The target is GldC, a gliding motility protein from Sphingobacteriales bacterium UPWRP_1. The site is a mostly helical surface in the C-terminal part of the chain shown, together with the loop that follows it.

Target sequence: MSQQQPENISRVSEITFSVGLNDSNIPVLLQWDADDHPVKGKKTCKSVLIALWDGDTKNTLRIDLWTKDMEVNEMNHFFFQTLITMSDTFERATGNAELSQKMRMFAQQFAQELKLKPPSGGK

The binder is a nanobody that starts as: EVQLVESGGGVVQPGGSLRLSCAASGSISGVINLAWYRQAPGKQRELVALISGSGGTGSADSVKGRFTISRVNAKDTVYLQMNSLRPEDTALYYCYMLKEEDGRFVEYWGQGTLVTVSS

Co-folded model of the target and the binder:
């Protein structure tokens, strides 16, 4: 059982997202900033997936946003990379290397079935 | 940039063994995944085996128990040991590297080495 009361907080670090909406309430601009990020100022992105574990309700809350100009191919790459990083996080957080490896294998198969092209720029 | 060069392909009889090598022209430190893919004529490229940066390995069901991926970081080389080869393993085998460079995912592919399994 975790603590019933919060420990002392020594400092607060904020992460902020700004969502620019058009007249139809569709995102057309996503920006983010973080107090601890070495590069200062708002940065632009095209897609954000946020998963929040609510410890009281035992439920995952989701905030899924992407801009109107996010292409399907970009979304496919985004999901591929997200699946890879989620498998790494799962292993570090739980120690379950076997299931993490299965997630990683799925991510690579996911990319193959989508016929993902190499990233632009020839690197 | 990293170049991947596969070697070790050839012609082998069913039930035989081959070991494929993939030499990287740069460091394989910071690697997210190293993998072998294969593509048979008229078929889509498919994942065969994968080894992660942390050393965990896995293989496709079609080759489980027969193929083993490994790596030797000091040589910047990844291997695929292929045992109990079958005619359906005939394919062009590609080395693959997924690496994080300057906060971005970068994919590298080799040109392939041909494995032919025939009697």
């Amino acid at each position: 059982m975790s603590q019933q009361q919060p420990e002392n907080i020594s400092r607060v670090s904020e992460i902020t997202f700004s969502v620019g909406l058009n007249d139809s309430n569709i995102p057309v601009l996503l920006q983010w900033d973080a107090d601890d990020h070495p590069v200062k100022g708002k940065k632009t992105c095209k897609s954000v997936l946020i998963a929040l574990w609510d410890g009281d309700t035992k439920n995952t809350l989701r905030i899924d946003l992407w801009t109107k100009d996010m292409e399907v191919n970009e979304m496919n790459h985004f999901f591929f990379q997200t699946l890879i990083t989620m498998s790494d996080t799962f292993e570090r957080a739980t120690g379950n290397a076997e299931l993490s490896q299965k997630m990683r294998m799925f991510a690579q198969q996911f990319a193959q079935e989508l016929k993902l092209k190499p990233p632009s720029g020839g690197k | 940039e990293v170049q991947l060069v596969e070697s070790g392909g050839g012609v082998v009889q069913p039930g035989g063994s081959l070991r494929l090598s993939c030499a990287a022209s740069g460091s394989i430190s910071g690697v997210i995944n190293l993998a072998w893919y294969r593509q048979a004529p008229g078929k889509q490229r498919e994942l065969v085996a994968l080894i992660s940066g942390s050393g965990g390995t896995g293989s496709a069901d079609s080759v489980k128990g027969r193929f083993t991926i490994s790596r030797v970081n000091a040589k910047d080389t990844v291997y695929l040991q292929m045992n109990s080869l079958r005619p359906e393993d005939t394919a062009l085998y590609y080395c693959y590297m997924l690496k994080e460079e300057d906060g971005r995912f970068v994919e590298y592919w080799g040109q392939g080495t041909l494995v032919t399994v025939s009697s």

Numbering runs sequentially along each chain, with no antibody scheme. All structures and effects on binding here are computed, not measured.

At the start, the binder's Leu50 in CDR2 lies against target Arg104, Met105 and Gln108, while Leu98 and Phe105 in CDR3 together cover target Phe80, Gln81 and Ile84. The framework helps too, with Tyr37 hydrogen bonding to target Gln108 and Leu47 resting on target Met105.

The first mutant changes asparagine 33 to leucine and threonine 57 to proline, and it scores below the starting design. Binder Asn33 only grazes target Ile84, Arg104 and Gln108, as Thr57 does Gln101. The mutant cannot be placed reliably, so either the lost amide or a stiffened CDR2 backbone could be responsible.

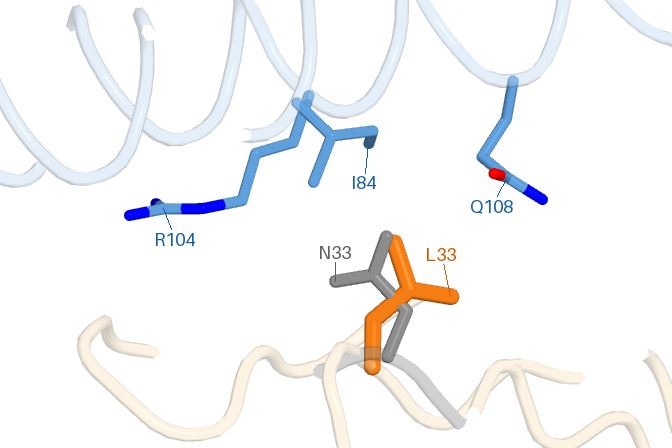
Asparagine 33 to leucine, with the old side chain gray, the new one orange, and target Ile84, Arg104 and Gln108 blue. Throughout, dashed lines are the polar contacts of just the one model drawn; the discussion ignores those that don't recur across predictions.

Changing the binder's arginine 104 to lysine leaves predicted affinity about the same. The arginine just brushes target Lys123, and the lysine finds no lasting partner. The starting design remains the current lead.

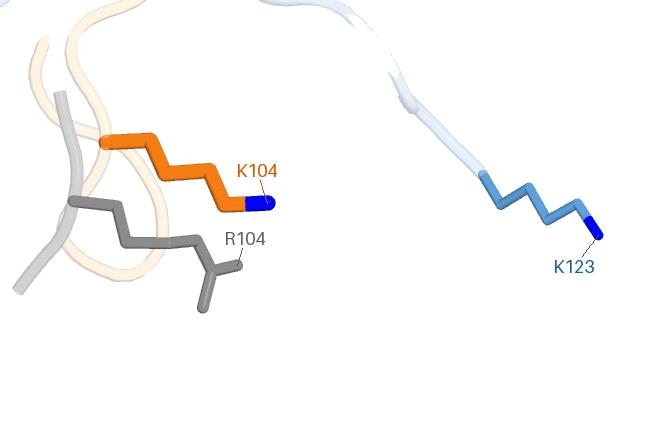
Binder arginine 104 to lysine, with target Lys123.

With leucine 50 to serine and glycine 58 to tyrosine, predicted affinity decreases sharply. No dependable complex emerges. Serine is probably too small to replace the leucine's packing on target Arg104, Met105 and Gln108, and tyrosine may crowd target Gln101 and Met105, which the glycine skims.

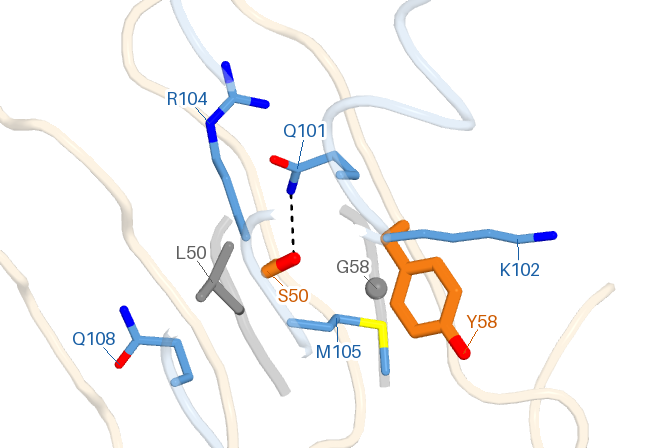
Leucine 50 to serine and glycine 58 to tyrosine, with target Gln101, Arg104, Met105 and Gln108.

Phenylalanine 105 to tyrosine scores below the current lead. The original ring sits on target Gln81 and Ile84. The mutant's placement is uncertain, but the only addition is a hydroxyl, which suggests that this patch tolerates a polar ring tip poorly.

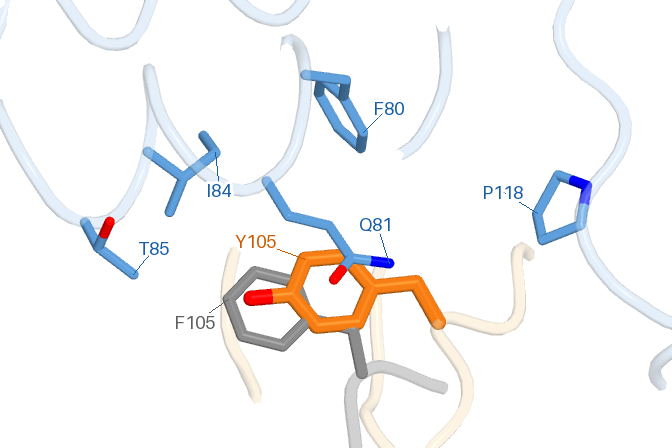
Phenylalanine 105 to tyrosine, with target Phe80, Gln81, Ile84 and Thr85.

Serine 52 to proline with tyrosine 96 to tryptophan brings a large decrease in predicted affinity. In the current lead, Ser52 rests against target Arg104 and Tyr96 against target Gln108. Proline might distort CDR2 and tryptophan might not fit, but there is no trustworthy structure to tell us.

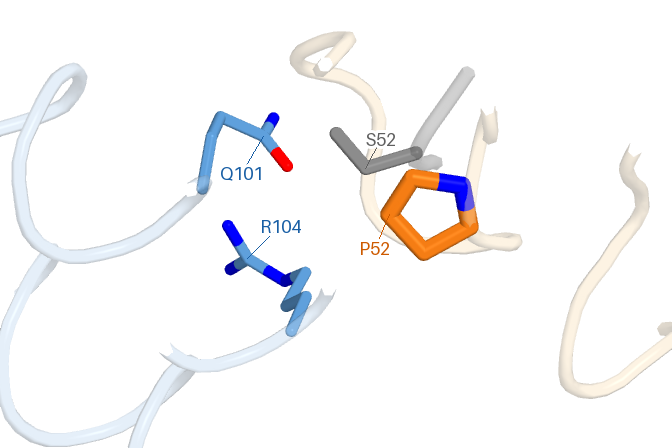
Serine 52 to proline, with target Gln101 and Arg104.

A mutant carrying glycine 56 to arginine and glycine 58 to serine scores level with the current lead. Arg56 keeps the backbone hydrogen bond to target Gln101 and leans on it and Ala97. Ser58 hydrogen bonds to the same glutamine and meets target Met105. The extra contacts bring no evident benefit, and neither edit is kept.

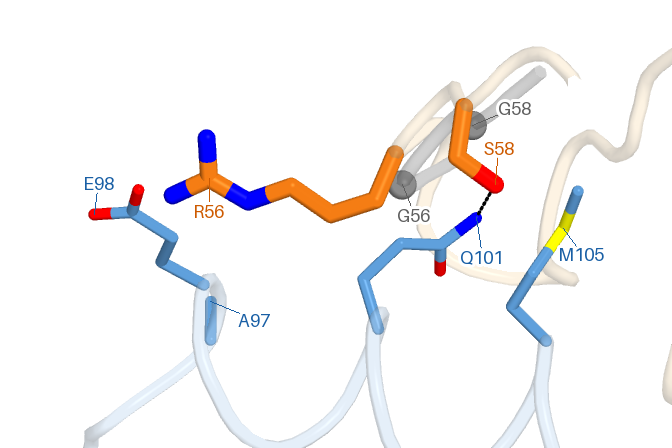
Glycine 56 to arginine and glycine 58 to serine, with target Ala97, Gln101 and Met105.

Phenylalanine 105 to tryptophan increases predicted affinity, and this mutant becomes the current lead. The indole retains target Gln81 and Ile84 and reaches Thr85, so a broader, largely nonpolar ring seems to suit this helix. Elsewhere, the binder's Ile32 backbone and Asn33 gain hydrogen bonds to target Arg104, while Leu98 loses contact with target Ile84.

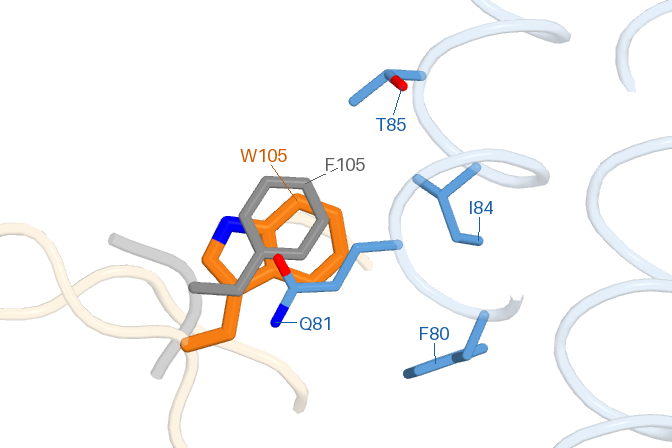
Phenylalanine 105 to tryptophan, with target Phe80, Gln81, Ile84 and Thr85.

Leucine 50 to phenylalanine plus leucine 98 to proline scores far below the current lead. Both edits replace packing residues, Leu50 on the helix around target Met105 and Leu98 on target Phe80. With no credible docked structure, an oversized ring and a disturbed CDR3 backbone both remain possible causes.

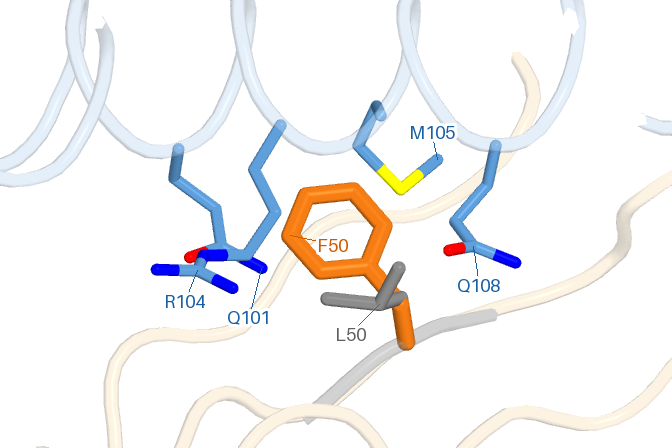
Leucine 50 to phenylalanine, overlaid on the earlier design's pose, with target Gln101, Arg104, Met105 and Gln108.

Next come serine 52 to threonine and tryptophan 105 to phenylalanine, and predicted affinity decreases steeply. The reversion presumably gives up the reach to target Thr85. Yet the starting design has a defined interface with Phe105 and this mutant has none, so threonine's branch beside target Arg104 probably hurts as well.

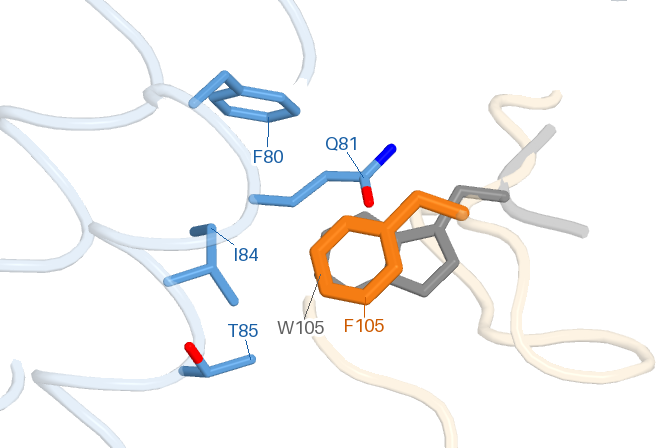
Tryptophan 105 to phenylalanine, with target Phe80, Gln81, Ile84 and Thr85.

Pairing leucine 50 to phenylalanine with serine 52 to arginine puts the mutant far below the current lead. Both original residues touch target Arg104. The new arrangement is unresolved, but added bulk, or a positive charge next to that arginine, could explain the loss.

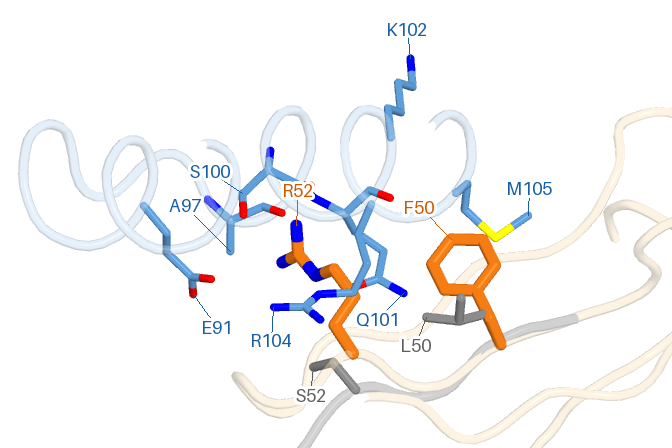
Leucine 50 to phenylalanine and serine 52 to arginine, overlaid on the earlier design's pose, with target Glu91, Gln101, Arg104 and Met105.

With serine 54 to arginine and glycine 56 to tyrosine, predicted affinity increases, and both edits are carried forward. Ser54 hardly reaches target Glu91, whereas Arg54 forms a salt bridge with it. Tyr56 hydrogen bonds to that glutamate and lies against it and target Ala97, keeping the backbone bond to target Gln101. Giving the carboxylate two partners plausibly explains the gain, though their shares cannot be separated.

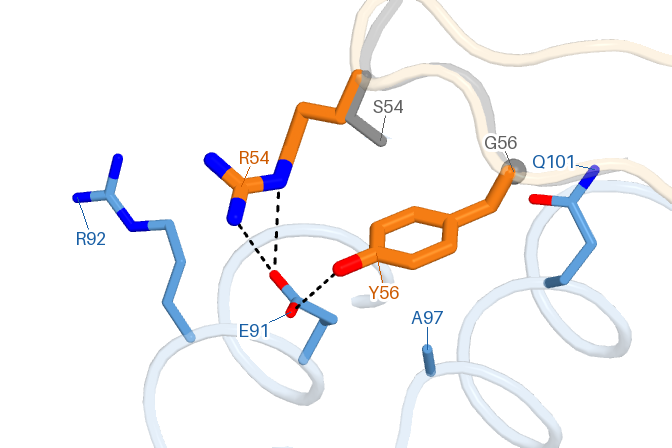
Serine 54 to arginine and glycine 56 to tyrosine, with target Glu91, Arg92, Ala97 and Gln101.

Isoleucine 51 to phenylalanine with glutamate 107 to tryptophan scores above the current lead and replaces it. Binder position 51 only skims target Gln101, before and after. Glu107 has no stable partner, but Trp107 nestles against target His77, Leu116, Lys117, Pro118 and Pro119. Aromatic rings stack well on prolines, making the tryptophan the likelier contributor, though it is not tested alone. Binder Arg54 also settles on target Asp88, and like charges draw close: Arg54 to target Arg92, and binder Lys64 to target Lys102.

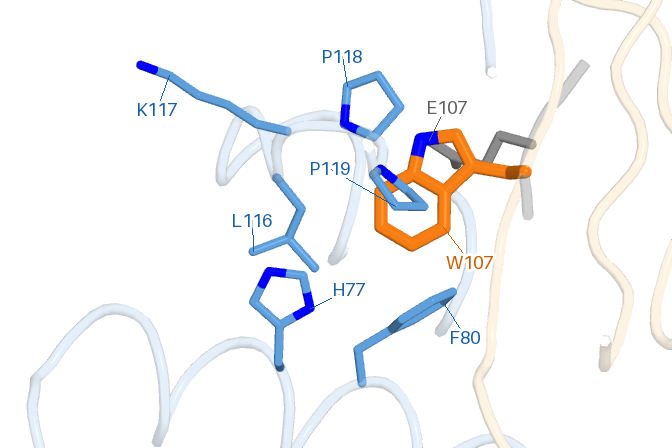
Glutamate 107 to tryptophan, with target His77, Leu116, Lys117, Pro118 and Pro119.

Phenylalanine 51 to tyrosine together with leucine 98 to proline greatly decreases predicted affinity. Phe51 is marginal to the interface, while Leu98 covers target Phe80. Neither mutant containing Pro98 docks convincingly, which points toward the proline, although it always comes with another edit.

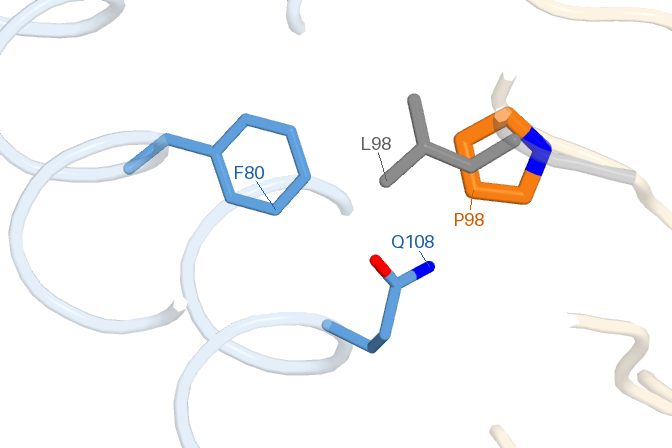
Leucine 98 to proline, overlaid on the earlier design's pose, with target Phe80 and Gln108.

On its own, glycine 58 to serine leaves predicted affinity essentially unchanged and is not kept. The serine again hydrogen bonds to target Gln101 and contacts Met105, but the binder's Leu50 backbone loses its bond to that glutamine, so one bond may simply replace another. Binder Lys64 also moves away from target Lys102.

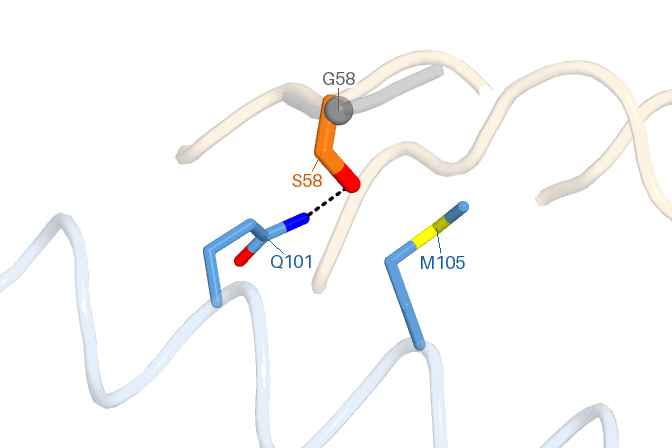
Glycine 58 to serine, with target Gln101 and Met105.

The mutant with tryptophan 105 to histidine and tyrosine 108 to glutamine scores far below the current lead. The smaller, more polar histidine holds target Gln81 but releases Ile84 and Thr85, and the glutamine gives up the tyrosine's contact with target Gly121. Among other shifts, binder Asn33 loses its hydrogen bond to target Arg104, and binder Arg54 approaches that like charge. Binder Leu98 regains target Ile84, apparently too little to make up for the lost aromatic packing.

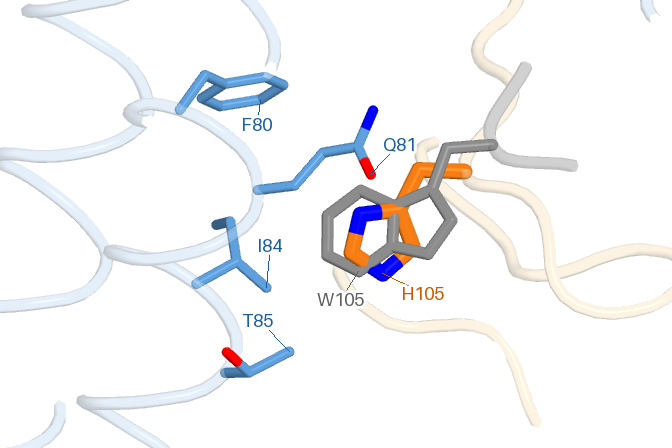
Tryptophan 105 to histidine, with target Phe80, Gln81, Ile84 and Thr85.

For threonine 57 to proline with glycine 58 to aspartate, predicted affinity decreases. Binder position 57 still only grazes target Gln101, Asp58 presses on target Gln101 and Met105, and binder Ser52 gains a hydrogen bond to that glutamine. These contacts do not explain the loss; a partly buried charge or backbone strain might.

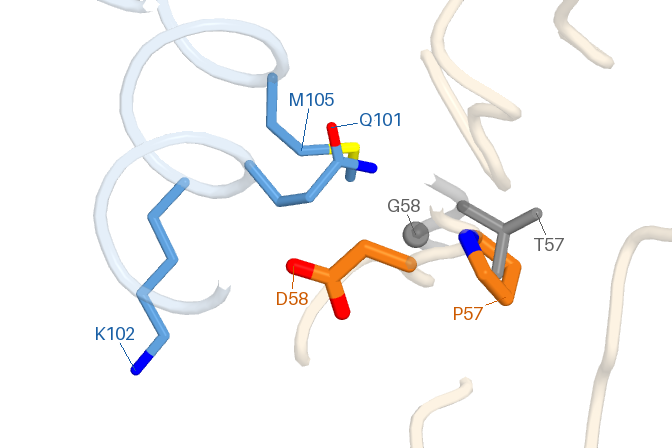
Threonine 57 to proline and glycine 58 to aspartate, with target Gln101, Lys102 and Met105.

Changing the binder's arginine 104 to glutamine scores on a par with the current lead, which stays in place. Neither side chain holds a persistent contact with the target, consistent with the neutral result for lysine here.

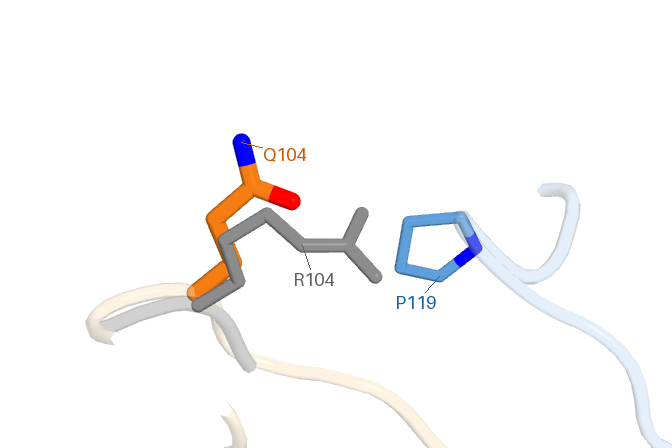
Binder arginine 104 to glutamine, with target Pro119.

The best design overall carries isoleucine 51 to phenylalanine, serine 54 to arginine, glycine 56 to tyrosine, phenylalanine 105 to tryptophan and glutamate 107 to tryptophan. It scores far above the start, and its interface is predicted with moderate confidence.

Final sequence: EVQLVESGGGVVQPGGSLRLSCAASGSISGVINLAWYRQAPGKQRELVALFSGRGYTGSADSVKGRFTISRVNAKDTVYLQMNSLRPEDTALYYCYMLKEEDGRWVWYWGQGTLVTVSS

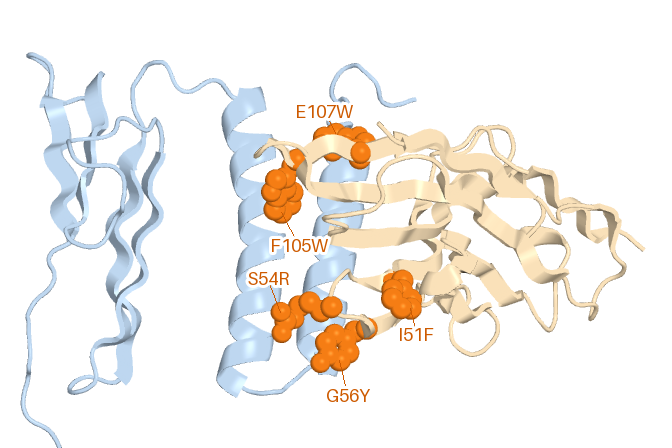
The final complex, with the target pale blue, the binder pale orange and side chains that differ from the start as orange spheres.

Against this target, the predictions favor large aromatic side chains in CDR3. Tryptophan at binder position 105, covering target Gln81, Ile84 and Thr85, is the one gain shown by a single edit, and a second tryptophan at 107 spans target His77 and the loop from Leu116 to Pro119. In CDR2 they favor partners for target Glu91, supplied jointly by arginine at 54 and tyrosine at 56. They also favor keeping the existing packing and polar contacts: leucine at 50 against target Arg104, Met105 and Gln108, leucine at 98 on target Phe80, a small serine at 52, and Asn33 and Tyr96 bonding to target Gln108.

The predictions disfavor tyrosine at binder position 105. On the weaker evidence of paired edits, they also argue against histidine there, loss of the binder's Tyr108, resizing Leu50, enlarging Ser52, tyrosine or aspartate at 58, and proline at 52, 57 or 98. Binder position 104 is indifferent to the substitutions tried, and serine at 58 shows that a new hydrogen bond need not increase predicted affinity.